# Side-chain substitutions in a nanobody designed against a deazaflavin-dependent oxidoreductase

A loop glutamate, set directly beside a tryptophan, marks the site examined here. The target is a nitroreductase family deazaflavin-dependent oxidoreductase from Actinomycetota, and the binder is a nanobody (VHH) of 115 residues.

Target sequence: MSQYEPSPWEPIADHVERYLSTNGEDGFLWEGAETIVLTTTGAKSGKLRRTPLIRVTDGERYFCVASMGGAPNNPQWFHNMVANPSVTVQDRADVHNLVARVATPEEKAKYWSIATAAWPAYDAYQASTERDIPLVICEKA

Starting binder sequence: QLQLVESGGGLVQAGGSMRLSCAASRNIYDLPTGWHRQAPGKQRELVAKIYRTSTTYADSVKGRFTISRDNTKNTVYLQMNSLKVEDTAVYYCAADSILMYKTYWGQGTQVTVSS

This is the structural model for those sequences.
């Protein structure tokens, strides 16, 4: 049985707990943005990891932006999804079991505007780093 | 995007008390917010931090300083009691945005403790 391991960073762990226990009634709006909770499987540990992300969707798919605010390295959840693409996205009360994949450069160019409509700062993050910020597409198998 | 404005600093006698205020331009309940200080020739150090119901203090100020927040005014306070000369520093308000991966800083307010 996969065991959930909370983030060591208290604000993240606390946000996830409140989001999940209230089906997003507490936590959906965070710092003025709509959010979801992404669950991945730890690439080495096999434990479940959960992190809030900005809600980015076209109504059929969810998009997860590995921005880290423009930091030079991808977040751990990105490495987790590459190792095991079976992920869960919780959007308020809706729980989706999805398959994640990294967008191609063409797909990123096509869908990036959906991400910036949800969170305009993504343009600034991309401009601030040499890293090509991954766009992850999460959809039904 | 977030503005932080400190007030309340000034000159105070050792053993005295002073309260600093940090007014935020929007709600900060879900942002770790607190105070750092920088004495002349020293590195900036964390003094106190509040996040929702959790507080953290530097060892050098425990029992003397209290951090609190008024959510209706978007304001964080630092109550400083039993002040010592070594508490002399510029005090900065800081708030961490987790979604923006950014720390917002105020301009700082000078606290001078005279013997």
């Amino acid at each position: 049985m996969s065991q959930y391991e909370p983030s060591p960073w208290e604000p993240i762990a606390d946000h996830v707990e409140r989001y999940l226990s209230t089906n997003g009634e507490d936590g959906f709006l965070w710092e003025g943005a709509e959010t979801i909770v992404l669950t991945t499987t730890g690439a080495k540990s096999g434990k479940l990891r959960r992190t809030p992300l900005i809600r980015v969707t076209d109504g059929e798919r969810y998009f997860c932006v590995a921005s880290m605010g423009g930091a030079p390295n991808n977040p751990q959840w990105f490495h987790n999804m590459v190792a095991n693409p079976s992920v869960t996205v919780q959007d308020r009360a809706d729980v989706h079991n999805l398959v994640a994949r990294v967008a191609t450069p063409e797909e990123k160019a096509k869908y990036w505007s959906i991400a910036t409509a949800a969170w305009p700062a993504y343009d600034a993050y991309q401009a601030s780093t040499e890293r090509d910020i991954p766009l992850v597409i999460c959809e039904k198998a | 995007q977030l503005q932080l404005v400190e007030s309340g600093g000034g000159l105070v006698q050792a053993g005295g008390s002073m309260r600093l205020s940090c007014a935020a331009s929007r709600n900060i309940y879900d942002l770790p917010t607190g105070w750092h200080r920088q004495a002349p020739g020293k590195q900036r150090e964390l003094v106190a931090k509040i996040y929702r119901t959790s507080t953290t203090y530097a060892d050098s100020v425990k029992g003397r300083f209290t951090i609190s927040r008024d959510n209706t005014k978007n304001t964080v306070y630092l109550q400083m009691n039993s002040l010592k000369v070594e508490d002399t520093a510029v005090y900065y308000c800081a708030a961490d945005s987790i979604l923006m991966y950014k720390t917002y800083w105020g301009q700082g307010t000078q606290v001078t403790v005279s013997s």

All structures and binding effects are computed, and none has been tested by experiment. Numbering is sequential along each chain and follows no antibody scheme. Each step makes one or more substitutions in the reference, the best design so far, beginning with the starting binder.

## Step 1. Met100Phe

Binder Met100, in CDR3, rests against target Trp119, Ala121 and Tyr125. The Met100Phe change is predicted to be neutral for binding and is not kept. Phenylalanine still meets target Trp119 and Tyr125 and exchanges Ala121 for Ile54, suggesting that an aromatic ring offers only equivalent packing.

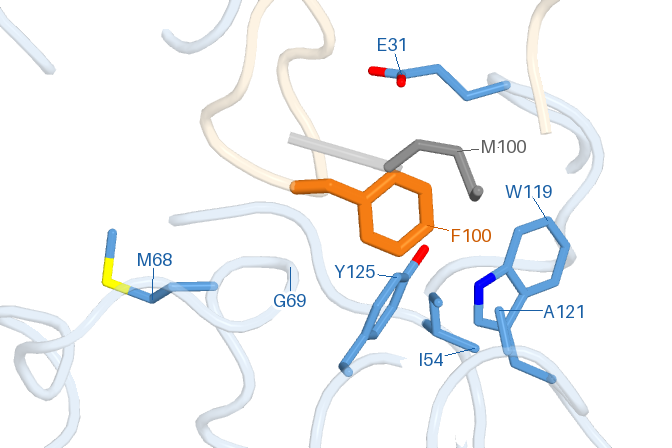
Met100Phe, with the old side chain gray, the new one orange, and target residues including Ile54, Trp119 and Tyr125 blue. Each close-up shows one of several predicted models, with close polar atoms joined by dashes; only those that persist from model to model count as bonds in the text.

## Step 2. Leu99Tyr

Binder Leu99, in CDR3, contacts target Trp30 and Glu31 and makes backbone hydrogen bonds to Glu31 and Tyr125. Built from the reference, the Leu99Tyr variant is predicted to be much the weaker binder and is dropped. It cannot be placed reliably on the target, so crowding by the larger ring is only a conjecture.

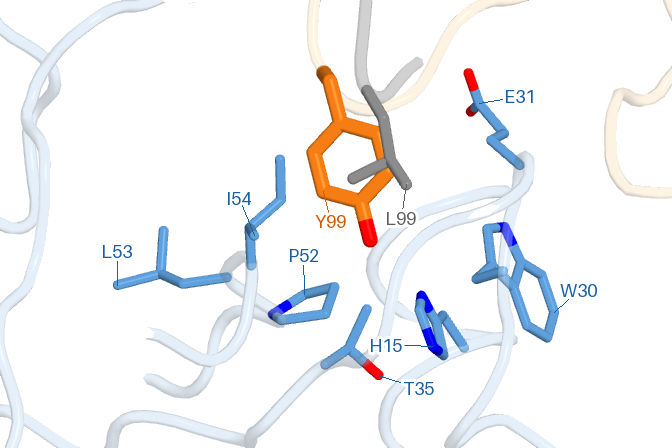
Leu99Tyr with target Trp30, Glu31, Thr35 and Pro52.

## Step 3. Ser54Thr

Binder Ser54, in CDR2, only grazes target Glu10. In terms of predicted binding, Ser54Thr is neither a gain nor a loss, and the reference stands. Threonine makes no lasting contact with the target, so its extra methyl group probably lies too far out to matter.

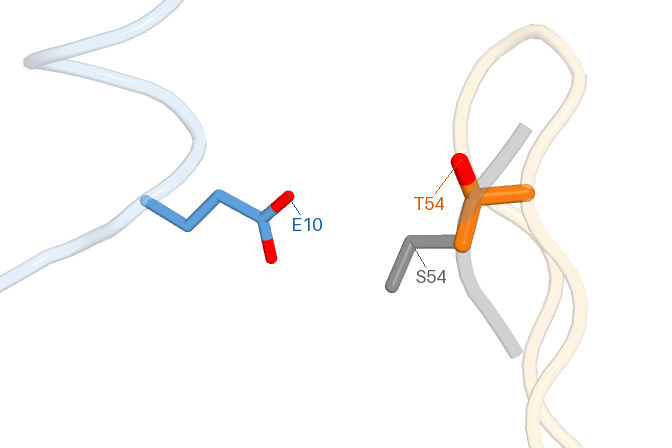
Ser54Thr with target Glu10.

## Step 4. Met100Asn

Binder Met100 lies against target Ala121 and the rings of Trp119 and Tyr125. The Met100Asn change is computed to be neutral for binding, and methionine stays. Asparagine keeps the contact with target Trp119 and hydrogen-bonds to Tyr125, which may compensate for its reduced packing.

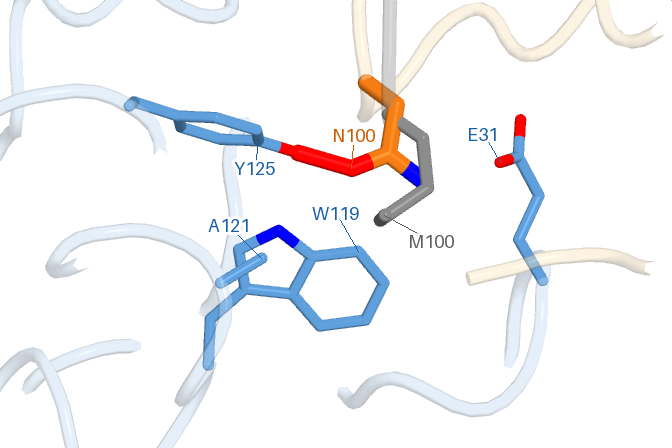
Met100Asn with target Trp119, Ala121 and Tyr125.

## Step 5. Tyr51Phe + Tyr101Gly

Binder Tyr51, in CDR2, touches target Pro11 and Asp14, hydrogen-bonding to Asp14 and to the Pro11 backbone. Binder Tyr101, in CDR3, lies against target Met68 and Gly69. The Tyr51Phe + Tyr101Gly variant is predicted to bind more weakly than the reference and is dropped.

Binder Phe51 retains only the Pro11 contact, and Gly101 has no steady partner. Losing either the hydroxyl at 51 or the ring at 101 could be responsible, and this step does not separate them.

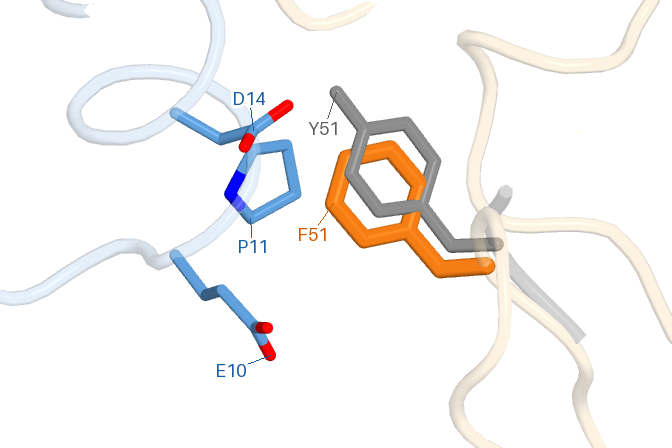
Tyr51Phe with target Glu10, Pro11 and Asp14.

## Step 6. Arg52Glu

Binder Arg52, in CDR2, forms a salt bridge with target Asp14 while lying against the like-charged Arg18. In terms of predicted binding, Arg52Glu is a setback from the reference and is not kept.

Glutamate pairs with target Arg18, but the binder shifts and its Tyr51 loses the hydrogen bonds to target Pro11 and Asp14. Reversing a charge between an acid and a base may simply trade one repulsion for another while disturbing neighboring contacts.

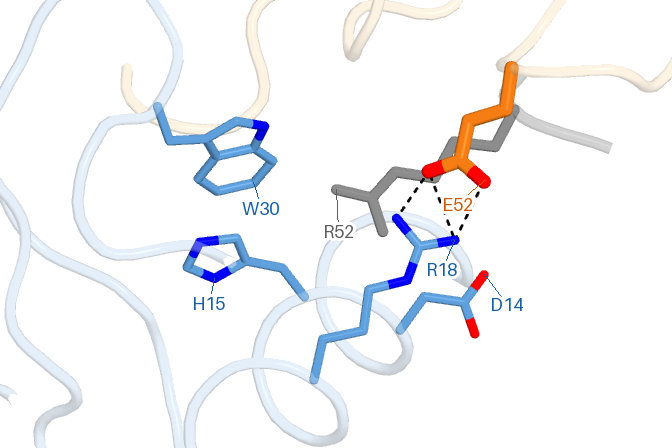
Arg52Glu with target Asp14, His15, Arg18 and Trp30.

## Step 7. Leu99Arg

Binder Leu99 presents a branched, nonpolar side chain to target Trp30 and Glu31. The Leu99Arg change is predicted to hurt binding, and leucine stays. No dependable bound arrangement emerges, so contacts cannot explain the loss, although a long, charged side chain plausibly fits this surface poorly.

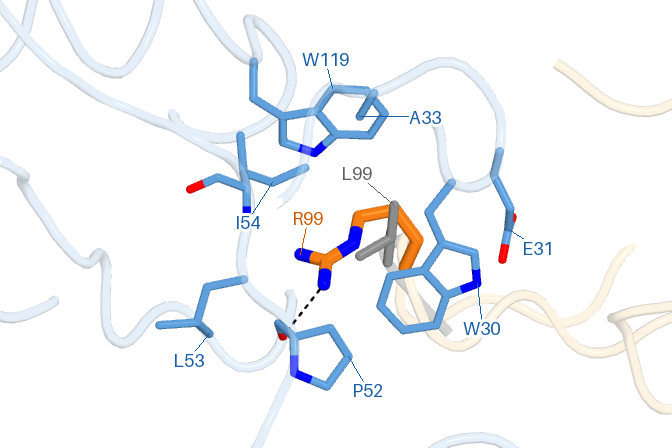
Leu99Arg with target Trp30, Glu31, Pro52 and Ile54.

## Step 8. Met100Glu

Binder Met100 meets target Trp119, Ala121 and Tyr125 through packing alone. Built from the reference, the Met100Glu variant is predicted to be the stronger binder and becomes the new reference.

Glutamate lies against target Trp119 and Tyr125 and also hydrogen-bonds to Tyr125. Asparagine makes such a bond without benefit, so the gain may come from glutamate's charge, or from having the length to pack and bond at once. It comes even though binder Tyr51 loses its hydrogen bonds and binder Arg52 its salt bridge to target Asp14.

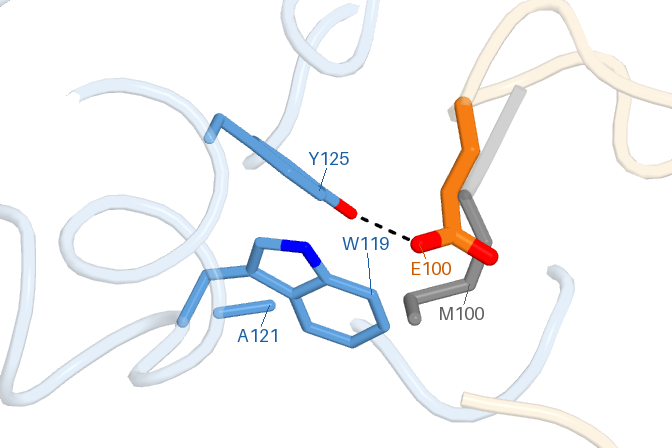
Met100Glu with target Trp119, Ala121 and Tyr125.

## Step 9. Leu31Tyr + Tyr51Phe

Binder Leu31, in CDR1, contacts target Glu31, and binder Tyr51 now touches only target Pro11. In terms of predicted binding, Leu31Tyr + Tyr51Phe is an improvement over the reference, and both substitutions are carried forward.

Binder Tyr31 stays on target Glu31, while binder Phe51 and Arg52 settle against target Trp30. Binder Asp30 gains packing with target Glu31 and a hydrogen bond to its backbone, though binder Leu99 loses its own backbone bond to that residue. The hydroxyl at 51, no longer bonded to the target, may be easier to spare than in step 5, but neither substitution can be credited alone.

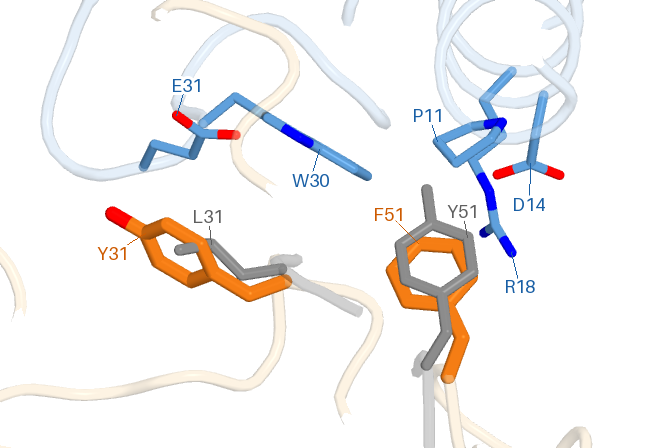
Leu31Tyr + Tyr51Phe with target Pro11, Trp30 and Glu31.

## Step 10. Ser97Arg

Binder Ser97, in CDR3, hydrogen-bonds to target Glu31. The Ser97Arg change is predicted to hurt binding and is not kept. Arginine forms a salt bridge with target Glu31 and leans on Trp30, but binder Asp30, Pro32 and Phe51 all lose packing. The bulkier side chain appears to gain its ion pair at the expense of the surrounding fit.

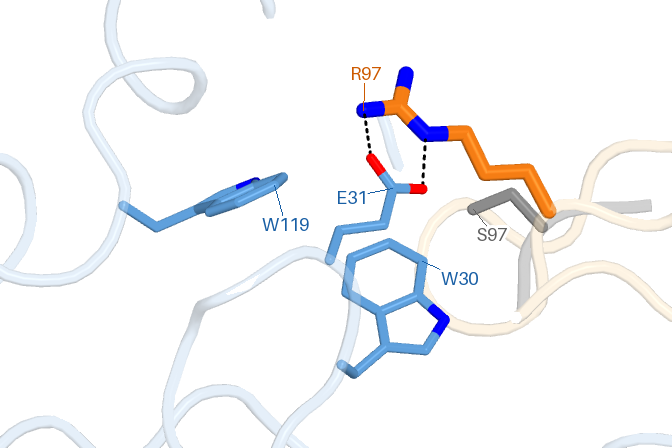
Ser97Arg with target Trp30, Glu31 and Trp119.

## Step 11. Glu100Met

Binder Glu100 touches and hydrogen-bonds to target Tyr125, close to the like charge of target Glu31. The Glu100Met variant, which restores the starting residue, is predicted to bind far more weakly than the reference, so glutamate stays.

Methionine contacts target Trp119 and Tyr125 without the hydrogen bond, and binder Phe51 and Arg52 leave target Trp30. This agrees with step 8 and suggests that glutamate helps position the wider interface.

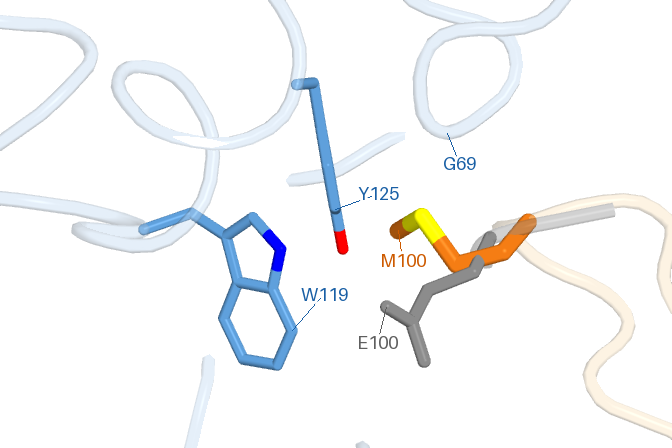
Glu100Met with target Gly69, Trp119 and Tyr125.

## Step 12. Asp30Thr + Leu99Tyr

Binder Asp30, in CDR1, contacts target Trp30 and Glu31 and hydrogen-bonds to the Glu31 backbone. Binder Leu99 now lies against target Glu31 and Thr35. In terms of predicted binding, Asp30Thr + Leu99Tyr is a large setback from the reference and is dropped.

Threonine keeps only the contact with target Trp30. Tyrosine hydrogen-bonds to target His15 and spreads over Trp30, Thr35 and Pro52 through Ile54, yet binder Phe51 and Arg52 leave Trp30 and binder Ser97 loses its hydrogen bond. Step 2 casts suspicion on the tyrosine, but threonine may contribute as well.

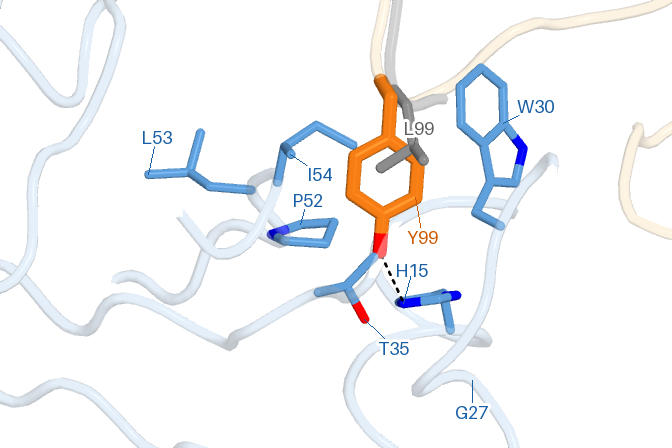
Leu99Tyr with target His15, Trp30, Thr35, Pro52 and Ile54.

## Step 13. Asp30Met

Binder Asp30 sits against target Trp30 and bonds to the backbone of Glu31. The Asp30Met change is predicted to hurt binding greatly, and aspartate stays. Methionine touches target Trp30 but lacks the hydrogen bond, and binder Phe51, Arg52 and Ser97 lose their contacts with the same loop. The short, polar aspartate may keep the binder aligned there.

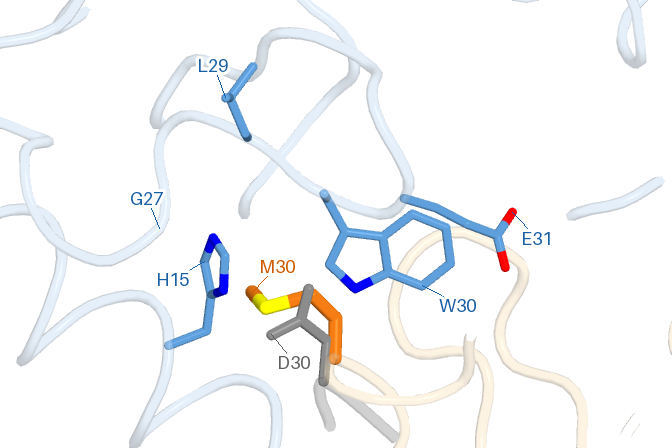
Asp30Met with target Leu29, Trp30 and Glu31.

## Step 14. Leu99Gly

Binder Leu99 occupies the space beside target Glu31 and Thr35. Built from the reference, the Leu99Gly variant is predicted to be by far the weaker binder and is dropped. Glycine merely brushes target Trp30, from which binder Phe51 and Arg52 withdraw. Removing the side chain probably leaves a gap and loosens CDR3. Taken with tyrosine and arginine, this points to a preference for a medium-sized nonpolar residue.

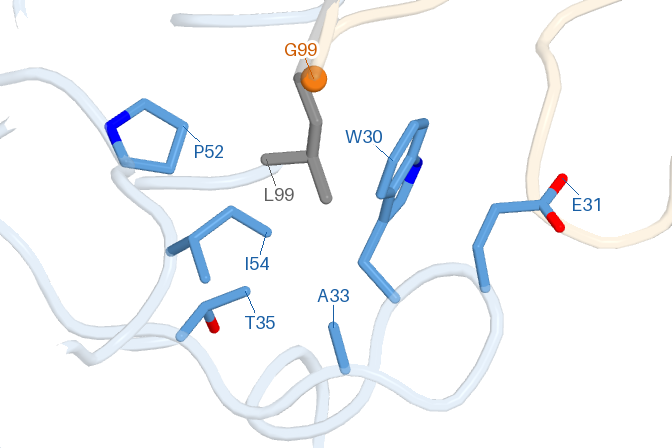
Leu99Gly with target Trp30, Glu31 and Thr35.

## Step 15. Asp30Phe

Binder Asp30 combines contact with target Trp30 and a hydrogen bond to the adjacent backbone. In terms of predicted binding, Asp30Phe falls far behind the reference and is not kept. Phenylalanine meets target Trp30, but the hydrogen bond disappears, along with the loop contacts of binder Phe51, Arg52 and Ser97. As with methionine, nonpolar packing seems a poor replacement for aspartate, even with a new salt bridge between binder Arg26 and target Glu31.

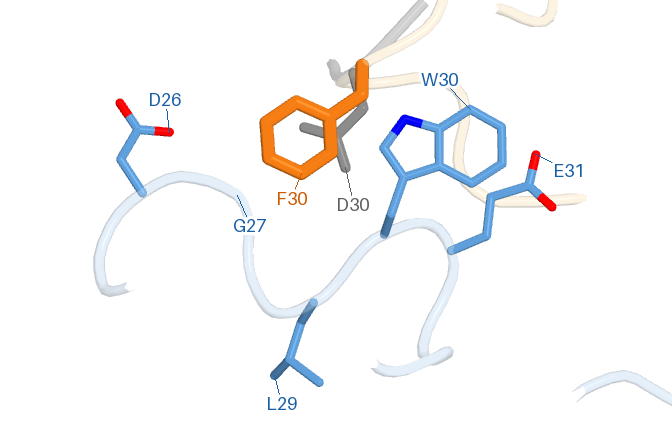
Asp30Phe with target Asp26, Trp30 and Glu31.

## Step 16. Asp96Gln

Binder Asp96, in CDR3, rests on target Trp9. The Asp96Gln change is predicted to be neutral for binding, and the reference stands. Glutamine makes the same contact, which suggests that the negative charge matters little here.

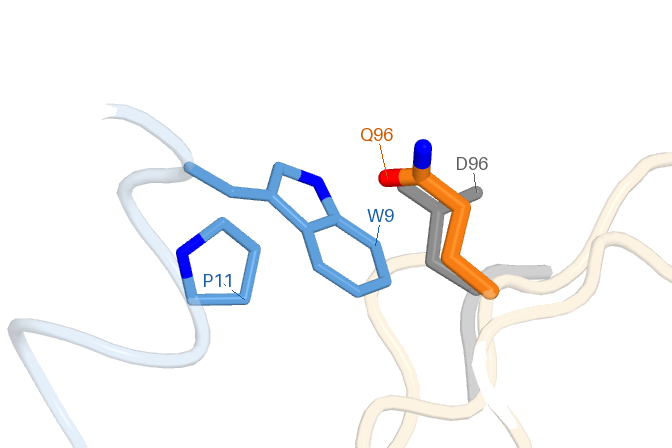
Asp96Gln with target Trp9 and Pro11.

## Step 17. Ile98Val

Binder Ile98, in CDR3, is surrounded by target Trp9, Pro11, Ile12, His15, Trp30 and Pro52, and makes a backbone hydrogen bond to Glu31. The Ile98Val variant is predicted to bind more strongly than the reference and replaces it.

Valine keeps the backbone bond and the contacts with target Pro11, His15 and Pro52, while binder Asp96 now reaches Pro11. The reduced packing at 98 does not itself explain the gain, but a side chain one carbon smaller may let CDR3 seat more comfortably.

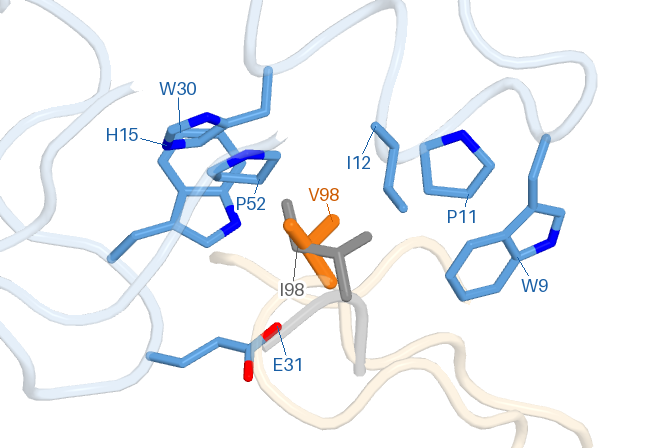
Ile98Val with target Trp9, Pro11, His15, Trp30 and Pro52.

## The resulting design

The best design carries Leu31Tyr + Tyr51Phe + Ile98Val + Met100Glu. It is predicted to bind far better than the starting binder, and its interface is modeled with confidence.

Final binder sequence: QLQLVESGGGLVQAGGSMRLSCAASRNIYDYPTGWHRQAPGKQRELVAKIFRTSTTYADSVKGRFTISRDNTKNTVYLQMNSLKVEDTAVYYCAADSVLEYKTYWGQGTQVTVSS

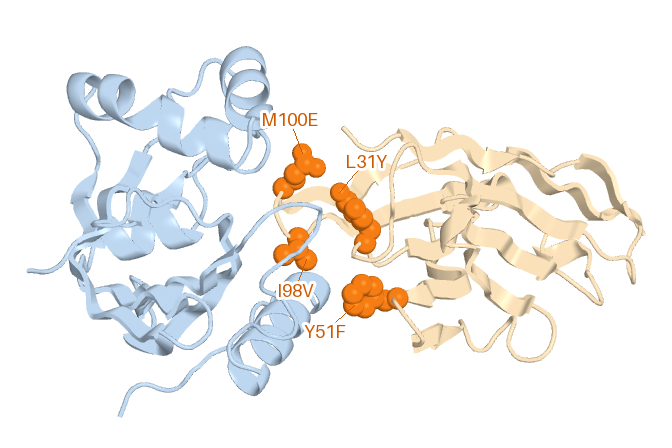
The whole final complex, with the target pale blue, the binder pale orange, and side chains that differ from the start as orange spheres.

## What the target favors

The predictions favor a binder whose CDRs converge on target Trp30 and Glu31, with CDR3 positions 97 to 100 carrying much of the interface. They prefer a small hydrogen-bonding serine at 97 facing target Glu31, a compact valine at 98 against target Pro11, His15 and Pro52, and a medium-sized nonpolar leucine at 99. At 100 they prefer glutamate, which both touches and bonds to target Tyr125.

In CDR1, they favor aspartate at 30, bonded to the target backbone. Binder Tyr31 and Phe51, which lay rings against target Glu31 and Trp30, are supported only as a pair. Arginine is preferred to glutamate at binder position 52 and ends up paired with target Asp26. Binder Tyr101 reaches target Ile12, Thr51 and Met68, although its contribution is never isolated. Binder positions 54 and 96 tolerate the modest substitutions tried.

The predictions argue against large nonpolar residues at binder position 30, arginine at 97, and tyrosine, arginine or glycine at 99. On this target, a new salt bridge or broader packing is not expected to help when it displaces the contacts around Trp30 and Glu31.